Mutations in an antibody Fv against a Thermoprotei PqqD family protein

The starting design was a 232-residue antibody Fv, modelled with both VH and VL resting on a PqqD family protein from Thermoprotei. Every structure and binding effect described here was computed, not measured.

Target sequence: MSEEHTADTGAKSRYEEIRALKPLRQGTFLGEEGEKFYVAKSEEEVYELSPLAYYIWLLCDGEHTVEDVANTISSEVNMPLEDIVEPLVEVLESLHGAQLVVY

Starting design: VH: QVQLVQSGAEVKKPGASVKVSCKASGYTFTSLALNWVRQATGQGLEWMGWILPKRDKKGYAQKFQGRVTMTRNTSISTAYMELSSLRSEDTAVYYCARLHLDEGGNVMEYWGQGTTVTVSS VL: QSVLTQPPSVSAAPGQKVTISCSGSSSNTRFGLFSWYQQLPGTAPKLLIYDNNKRPSGIPDRFSGSKSGTSATLGITGLQTGDEADYYCGTWLGIGGFGWVFGGGTKLTVL

Modelled complex:
């Protein structure tokens, strides 16, 4: 079975690779229902995002770096940047894998 | 070729309702949201809401909540916008549109020809 | 509501260039992706620019877009008399709002 290779050094290393990139969201927001946020990427693709994934997706405007996004979240939730980096990278990589953001 | 063809002009009295249709062709109707936008004479564009035909999901601009209903009939690839309790301020050209969706190299932006609705008191 | 503010008119001679501004509020538009629409008299709007700076197929490269902060700019070079139209910016409000908003429009006169 697949193994999970999520280590602190892995997420921090990935953050250093992407921190200066400016992610750009793809797709159109369709609406929310409960804690589910729906985004359509194309004619046949509708994705359901968690509240955190949707918030991060909205911050991906092609003008702010990944580091800018991390700082925005850190300020909004009043948590140190070092506590934001790992969950941010995990969400961004998930969004990137679904082509809901591009670097 | 994608086309959005709307129903013809309407003249209504204050207090009545109007139902504008938008028939889609040249793409899979159920796969994309349709938006409704209006434009009063000599004025700018005003978004009214959208419908996603496959799931019958819809969202309305706050200004029109309670007066607008967006529906569809997927068997004939047609969306509808109904606006009730009409006032003279509702006199406008009403458009259905597939506004910008995503960047996959194929931006899908199309507008209907518009439907003039005149509300005369 | 002055969510998106455009100048009411601009003008220039054929062959010149113009820019049209679109100023948004920092609370509702700071992460917005801006589009630009051309509306010729008696016609439906036509998309010129999406995602701040991208052109759909069929739009000539003399039309350009950019964004800085909450402000977007449409640039048109090599003006032609056929460019005389109304121009609208628009964006989808995400954080702090819901739905499409459009600027009030800018009438371009080519003299």
């Amino acid at each position: 079975m697949s193994e999970e290779h999520t280590a602190d050094t892995g997420a921090k290393s990935r953050y250093e690779e992407i921190r200066a990139l400016k992610p750009l969201r793809q797709g159109t927001f369709l609406g929310e229902e409960g804690e589910k946020f729906y985004v359509a990427k194309s004619e046949e693709e509708v994705y359901e995002l968690s509240p955190l994934a949707y918030y991060i997706w909205l911050l991906c405007d092609g003008e702010h770096t990944v580091e800018d996004v991390a700082n925005t979240i850190s300020s909004e939730v009043n948590m140190p940047l070092e506590d934001i980096v790992e969950p941010l990278v995990e969400v961004l990589e998930s969004l990137h894998g679904a082509q809901l953001v591009v670097y | 070729q994608v086309q959005l063809v709307q129903s013809g002009a309407e003249v209504k009295k204050p207090g009545a309702s109007v139902k504008v249709s938008c028939k889609a062709s040249g793409y899979t109707f159920t796969s994309l949201a349709l938006n409704w936008v209006r434009q009063a004479t000599g004025q700018g564009l005003e978004w009214m809401g959208w419908i996603l035909p496959k799931r019958d999901k819809k969202g309305y601009a706050q200004k029109f909540q309670g007066r607008v209903t967006m529906t569809r009939n997927t068997s004939i690839s047609t969306a509808y916008m109904e606006l009730s309790s009409l006032r003279s301020e509702d006199t406008a050209v009403y458009y259905c549109a597939r506004l910008h969706l995503d960047e996959g190299g194929n931006v899908m932006e199309y507008w209907g020809q518009g439907t003039t609705v005149t509300v005369s008191s | 509501q002055s969510v998106l503010t455009q100048p009411p008119s601009v003008s220039a001679a054929p062959g010149q260039k113009v820019t049209i501004s679109c100023s948004g509020s920092s609370s509702n538009t700071r992460f917005g992706l801006f589009s630009w629409y051309q509306q010729l008299p008696g016609t439906a709007p036509k998309l010129l620019i999406y995602d701040n700076n991208k052109r759909p197929s069929g739009i000539p490269d003399r039309f350009s877009g950019s964004k800085s902060g909450t402000s977007a700019t449409l640039g048109i070079t090599g003006l032609q008399t056929g460019d005389e139209a109304d121009y609208y910016c628009g964006t989808w409000l995400g954080i702090g709002g819901f739905g499409w908003v459009f600027g009030g429009g800018t009438k371009l006169t080519v003299l």

Numbering runs sequentially along each chain. At the outset, VH Trp50 and Leu52, with VL Trp92 and Phe98, gathered around target strand residues Phe29 and Leu30. VH Leu32, Leu101 and Met108 covered target Ser42 and Glu43. VL Phe31 lay against target Leu59, Asp61 and His64, VL Leu33 against Leu24, Arg25 and Asp61, and VL Ile95 against the helical Tyr55 and Leu58. From the framework, VL Lys67 formed a salt bridge with target Asp61. Each mutant was built on, and compared with, the best design so far, called the template.

The predicted affinity conferred by VL W92S trailed that of the template. The tryptophan, in CDR-L3, had rested on target Phe29, whereas serine made no lasting contact. Presumably the aromatic packing was given up for nothing in return. The starting design remained the template.

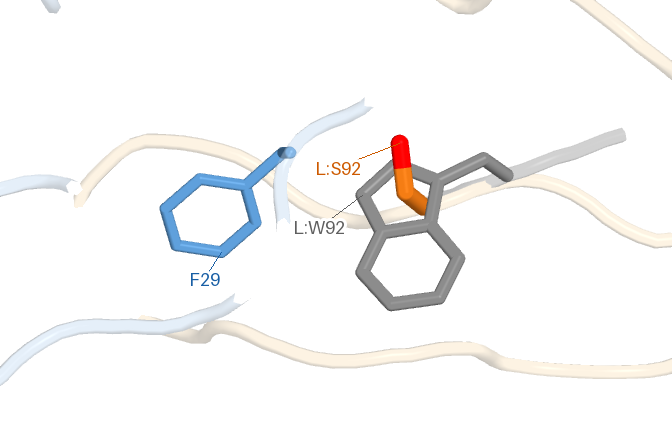
VL W92S beside target Phe29, with the old side chain in gray, the new one in orange and the target in blue. Dashes in these pictures mark polar contacts in a single prediction; only those that persist from model to model count as bonds in the text.

Once VL L33I and W92Q were in the sequence, predicted affinity was higher. Ile33, in CDR-L1, kept the leucine's contacts with target Leu24, Arg25 and Asp61, while Gln92 only grazed target Arg25 and Gly27 to Phe29. Elsewhere, VL Asp51 settled against target Leu24, VL Asn52 hydrogen-bonded to the Asp61 backbone, and VL Lys67 reached Glu63. The gain may have come from this broader VL footprint, though neither mutation could be credited alone. Both were carried forward.

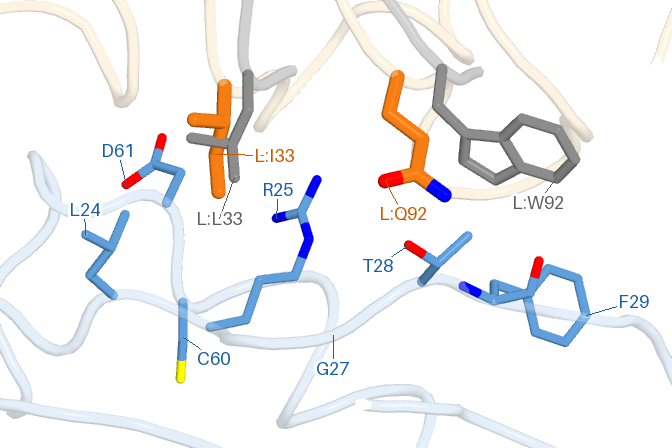
VL L33I and W92Q with target Leu24, Arg25, Gly27 to Phe29, Cys60 and Asp61.

VL F31E was predicted to impair binding severely. Phe31, in CDR-L1, had packed against target Leu59, Asp61 and His64, with its backbone hydrogen-bonded to Arg25. Glutamate lay against Leu58 and Leu59 instead, the Fv shifted, and VH lost hydrogen bonds to target Glu43. A carboxylate was probably a poor match for a partly hydrophobic patch that already held an aspartate. The template kept Phe31.

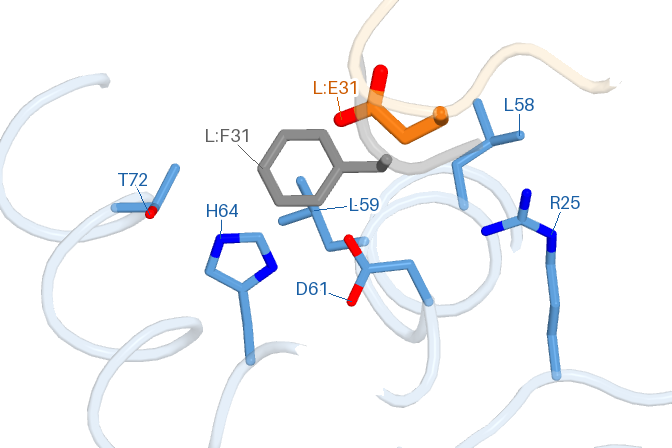
VL F31E among target Arg25, Leu58, Leu59, Asp61 and His64.

Modelled binding by the mutant carrying VH S31D and VL G94A fell far behind that of the template. Asp31, in CDR-H1, preserved the serine's main-chain hydrogen bond with target Glu43. Ala94, in CDR-L3, brushed target Tyr54 as well as the Leu58 that glycine had skimmed. These contacts did not explain so large a loss, although an acid near target Glu43 and Glu44 might have been repelled.

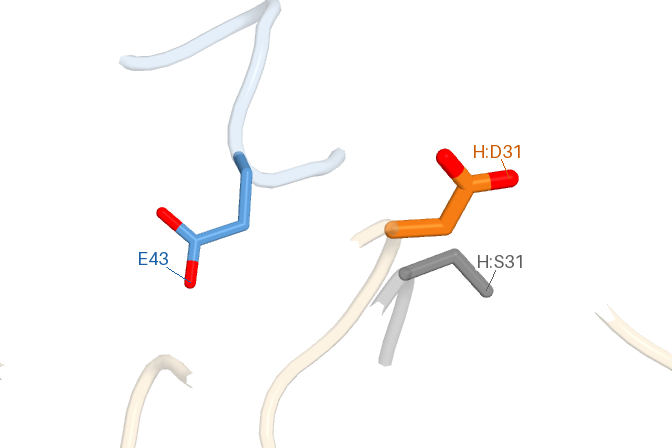
VH S31D next to target Glu43.

Applied together, VH E103S and V107A were predicted to benefit binding. Glu103, in CDR-H3, had hydrogen-bonded through its backbone to target Gln26, but its charge sat near target Glu45. Serine only skimmed Gln26, while VH Gly104 gained backbone hydrogen bonds to target Gln26 and Gly27, and VH Asn106 bonded to the Arg25 backbone. Relief of charge repulsion plausibly let the loop settle. Position 107 had no stable contact before or after, but an indirect contribution remained possible. Both mutations joined the template.

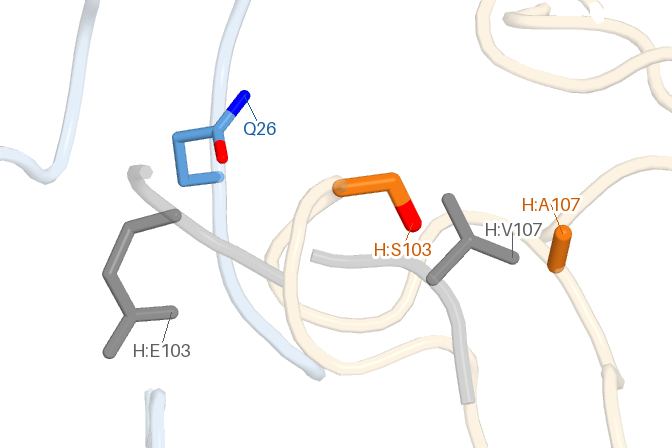
VH E103S and V107A with target Gln26, the old binder superposed on the new pose.

Swapping in VH K54H left an about equally good predicted binder. Histidine retained this CDR-H2 position's packing and backbone hydrogen bond with target Glu43 but lost the salt bridge to Glu44, while VL Phe98 picked up target Gly31. The salt bridge seemed either dispensable or compensated. Lys54 stayed in the template.

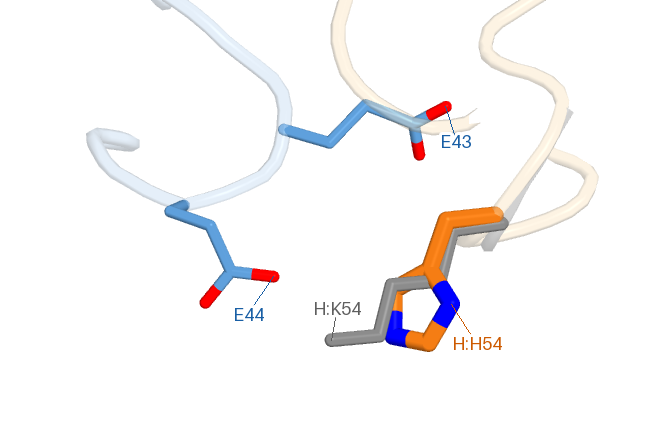
VH K54H beside target Glu43 and Glu44.

The computed affinity with VL N53S roughly equalled that of the template. Asn53, in CDR-L2, had only a glancing contact with target Glu63, and serine had no persistent one, so there was apparently little to lose at this edge of the interface. The mutation was not kept.

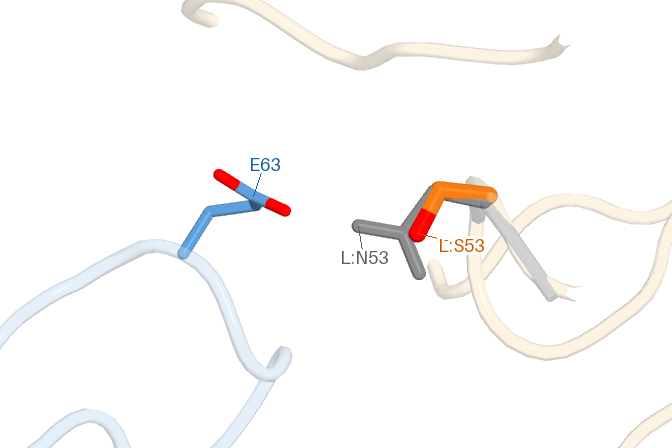
VL N53S near target Glu63.

With VH K54R and VL Q92I in the sequence, predicted affinity was far lower. No reliable placement of the Fv emerged, so the new contacts could not be read. In the template, VH Lys54 engaged target Glu43 and Glu44, and VL Gln92 by now hydrogen-bonded to the backbone of target Gly27 and Phe29. An isoleucine side chain cannot make those bonds, which offered one explanation, but the arginine might also have contributed.

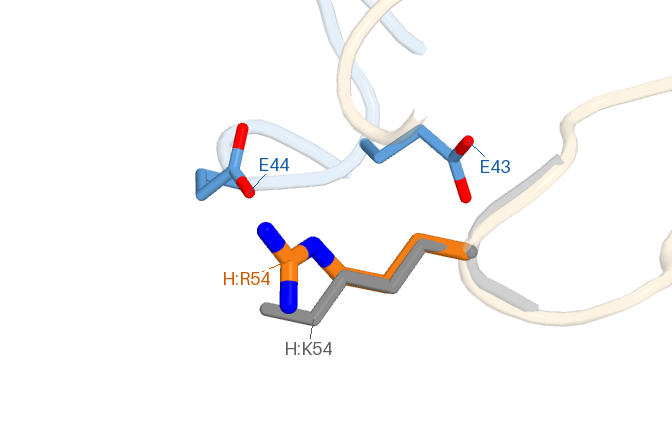
VH K54R with target Glu43 and Glu44, the mutant superposed on the earlier pose.

VH L99N improved binding in the prediction. Leu99, in CDR-H3, had scarcely reached target Thr28, whereas asparagine hydrogen-bonded to it. The loop's main-chain pairing also moved along: VH Ser103 now paired with target Gly27, and VH Gly104 left Gln26 and Gly27 for Thr28. VH Trp50 packed against Thr28 too. An amide of about leucine's size seemed to give this polar strand residue a better partner, and the mutant became the template.

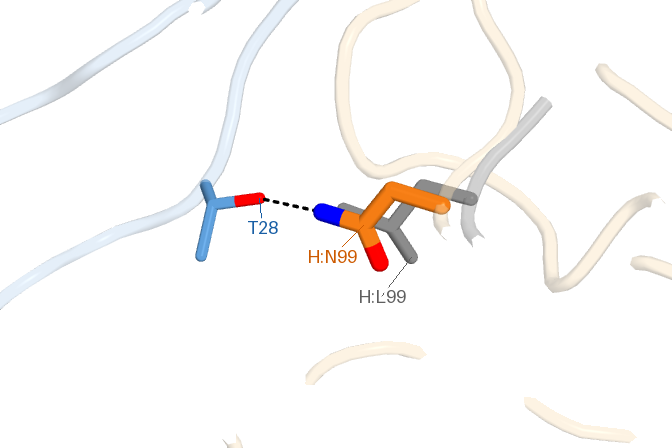
VH L99N beside target Thr28.

Swapping in VH L52K and VL G94S produced a much weaker predicted binder. Lys52, in CDR-H2, still lay against target Leu30 and Glu43, and Ser94 made fuller contact with target Leu58 than glycine had. However, VH Ser31 lost its bond to target Glu43, VH Leu32 left Ser42, and VH Arg55 left Val46. A charge against Leu30 or the loss of glycine's flexibility could have disturbed the fit. Neither mutation was retained.

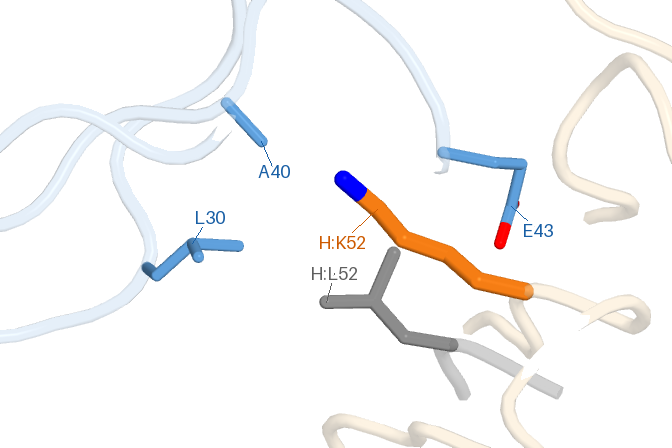
VH L52K among target Leu30, Ala40 and Glu43.

The predicted affinity conferred by VH A107V and VL Q92W, both returns to starting residues, lagged far behind the template's. Position 107 again made no lasting contact. Trp92 packed along target Phe29, Gly31 and Glu32 and hydrogen-bonded to Glu32, but the glutamine's bonds to the Gly27 and Phe29 backbone were gone, and the Fv took a different pose. The template's arrangement may have depended on those bonds, although an effect of valine on CDR-H3 could not be excluded.

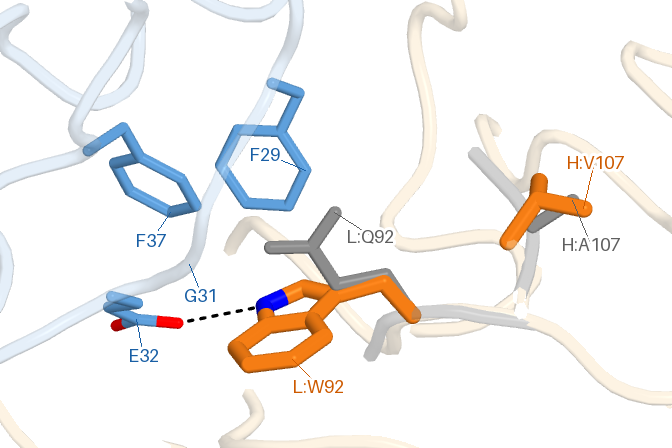
VL Q92W and VH A107V with target Phe29, Gly31, Glu32 and Phe37, the old binder superposed on the new pose.

Once VH S31W and VL F31Y were introduced, computed affinity dropped sharply. The tryptophan kept the main-chain bond to target Glu43, and the tyrosine kept the phenylalanine's contacts while adding a hydrogen bond to target Thr72, so the local contacts did not account for the drop. Farther away, CDR-H3 rearranged its bonds to target Gly27 and Thr28, and VL Gln92 lost its bond to Phe29. Extra bulk at either site might have strained that network.

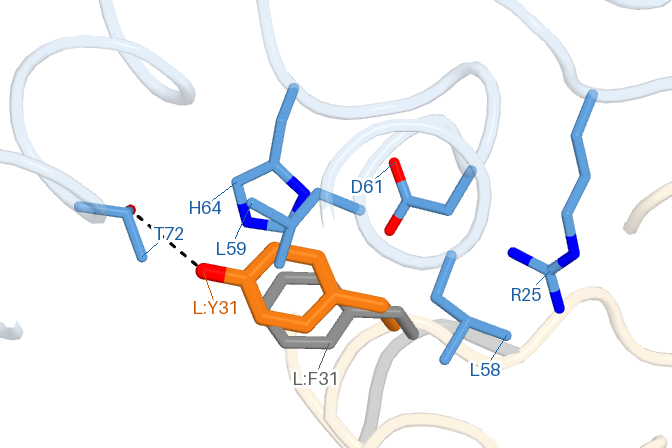
VL F31Y among target Arg25, Leu59, Asp61, His64 and Thr72.

VH P53V with VL F31V was predicted to impair binding greatly, and the complex could not be modelled with confidence. VH Pro53 had made only slight contact with target Glu43 but may have shaped CDR-H2. Valine at VL position 31 was probably too short to cover target Leu59, Asp61 and His64 as the ring had. The two effects could not be separated.

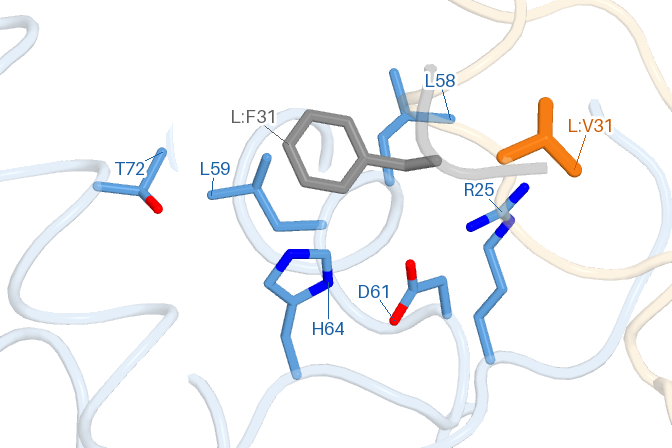
VL F31V with target Arg25, Leu59, Asp61 and His64, the mutant superposed on the earlier pose.

Predicted binding by the VH R55F and D102L mutant trailed the template's by a wide margin. Arg55, in CDR-H2, had hydrogen-bonded to target Glu43 through both backbone and side chain and had leaned on Val46. Phenylalanine kept only the Val46 contact. In CDR-H3, Asp102 had brushed target Gln26 and Lys41, and leucine brushed just Gln26. VH Ser31 and Leu52 also let go of target Glu43, so a loosened hold on that loop was a likely cause.

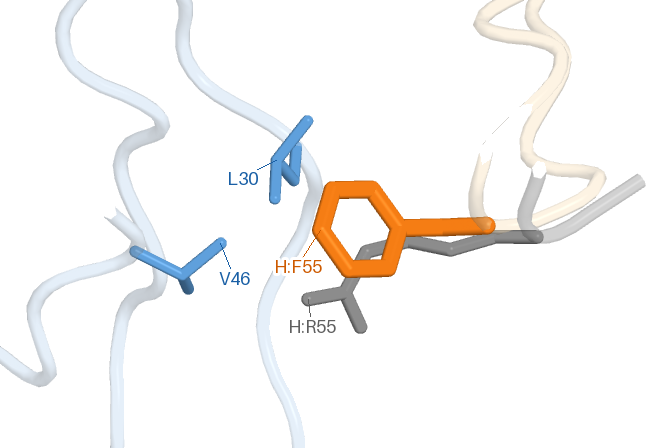
VH R55F with target Leu30 and Val46, the old binder superposed on the new pose.

Applied to the same template, VH S31R and VL F31T were predicted to be strongly detrimental. There was no trustworthy pose to inspect. The small, polar threonine presumably could not replace the ring against target Leu59, Asp61 and His64, although arginine may also have upset the place where serine's backbone had met target Glu43.

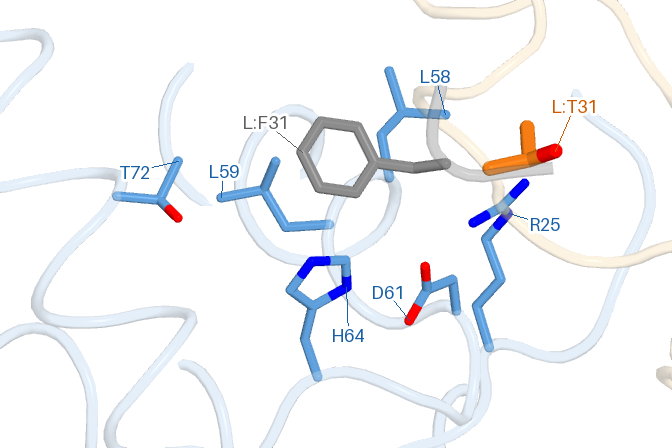
VL F31T with target Arg25, Leu59, Asp61 and His64, the mutant superposed on the earlier pose.

Swapping in VL I33V gave a binder predicted to be about as good as the template. Valine touched the same target residues, Leu24, Arg25 and Asp61, although VH Trp50 lost its contact with target Thr28. The isoleucine's extra carbon seemed to matter little, and the template was left as it was.

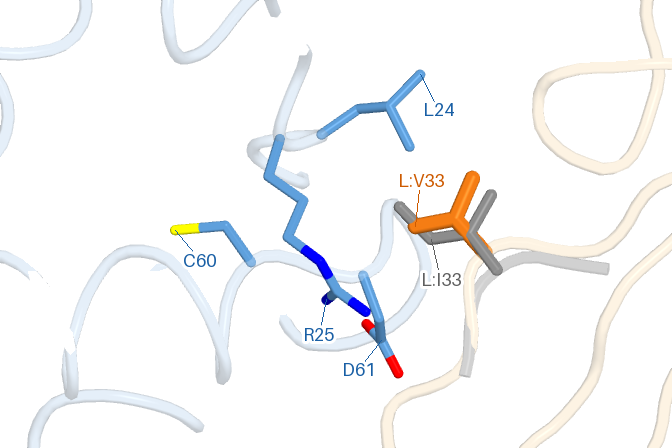
VL I33V against target Leu24, Arg25, Cys60 and Asp61.

The modelled affinity conferred by VH G104N and VL R30N fell far short of the template's. Gly104 had hydrogen-bonded through its backbone to target Thr28, whereas Asn104 lay against Leu24 and Arg25 and bonded to Gln26. In CDR-L1, the salt bridge from Arg30 to target Glu76 gave way to faint contacts with Asp61 and His64. The Fv shifted and lost VH contacts with target Glu43. Losing the close backbone pairing, the salt bridge or both could have been responsible.

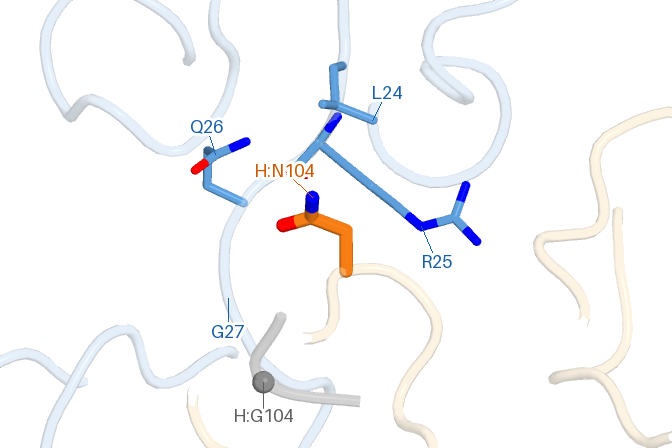
VH G104N with target Leu24 to Gly27, the old binder superposed on the new pose.

With VH L52I and VL N52R in place, expected affinity was much lower. The isoleucine kept the leucine's contact with target Leu30 but not with Glu43. In CDR-L2, arginine traded the asparagine's bond to the target Asp61 backbone for one to Gly62, plus packing and a salt bridge with Glu63. Meanwhile VH Lys54 and Arg55 lost their backbone bonds to target Glu43, which seemingly outweighed the new charge pair. Neither mutation was kept.

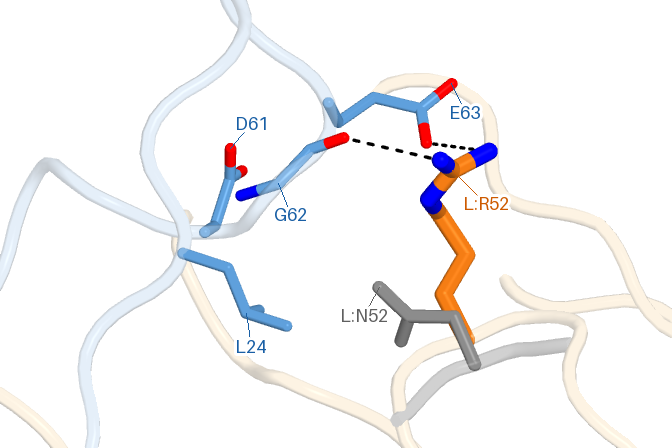
VL N52R with target Leu24, Asp61, Gly62 and Glu63.

The best design overall carried VH L99N, E103S and V107A with VL L33I and W92Q. It was predicted to bind far better than the start, and its interface was modelled with confidence.

Final design: VH: QVQLVQSGAEVKKPGASVKVSCKASGYTFTSLALNWVRQATGQGLEWMGWILPKRDKKGYAQKFQGRVTMTRNTSISTAYMELSSLRSEDTAVYYCARNHLDSGGNAMEYWGQGTTVTVSS VL: QSVLTQPPSVSAAPGQKVTISCSGSSSNTRFGIFSWYQQLPGTAPKLLIYDNNKRPSGIPDRFSGSKSGTSATLGITGLQTGDEADYYCGTQLGIGGFGWVFGGGTKLTVL

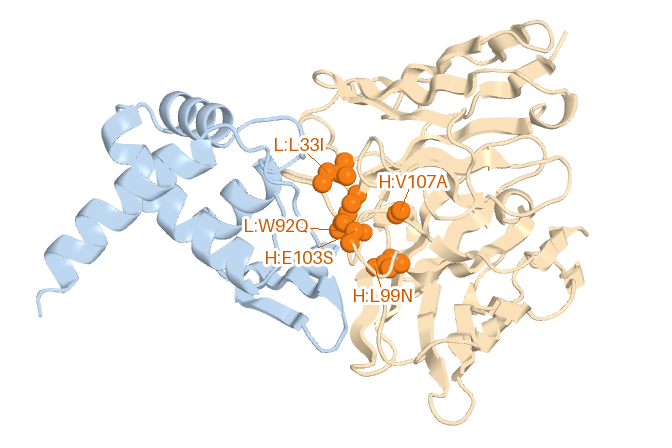
The whole final complex, with the target in pale blue, the binder in pale orange and the side chains that differ from the start as orange spheres.

Taken together, the predictions favored a binder that hydrogen-bonded along target Arg25 to Phe29, largely to its backbone. That meant amides at VL 92, VH 99 and VH 106, with a small neutral residue at VH 103 and glycine at VH 104. Hydrophobic packing flanked this network: phenylalanine at VL 31 against target Leu59 and His64, isoleucine or valine at VL 33 against Leu24, VL Ile95 on the helix, and VH Trp50, VH Leu52 and VL Phe98 around Leu30. VH Ser31, Leu52, Lys54 and Arg55 held target Glu43, with histidine tolerated at position 54.

The predictions argued against acidic side chains near target Asp61 or Glu43 to Glu45, and against replacing VL Phe31, VH Ser31 or the glycines at VH 104 and VL 94, although much of that evidence came from paired mutations. An added hydrogen bond or salt bridge brought no net predicted benefit when the bonds to the target's strand or its Glu43 loop were disturbed.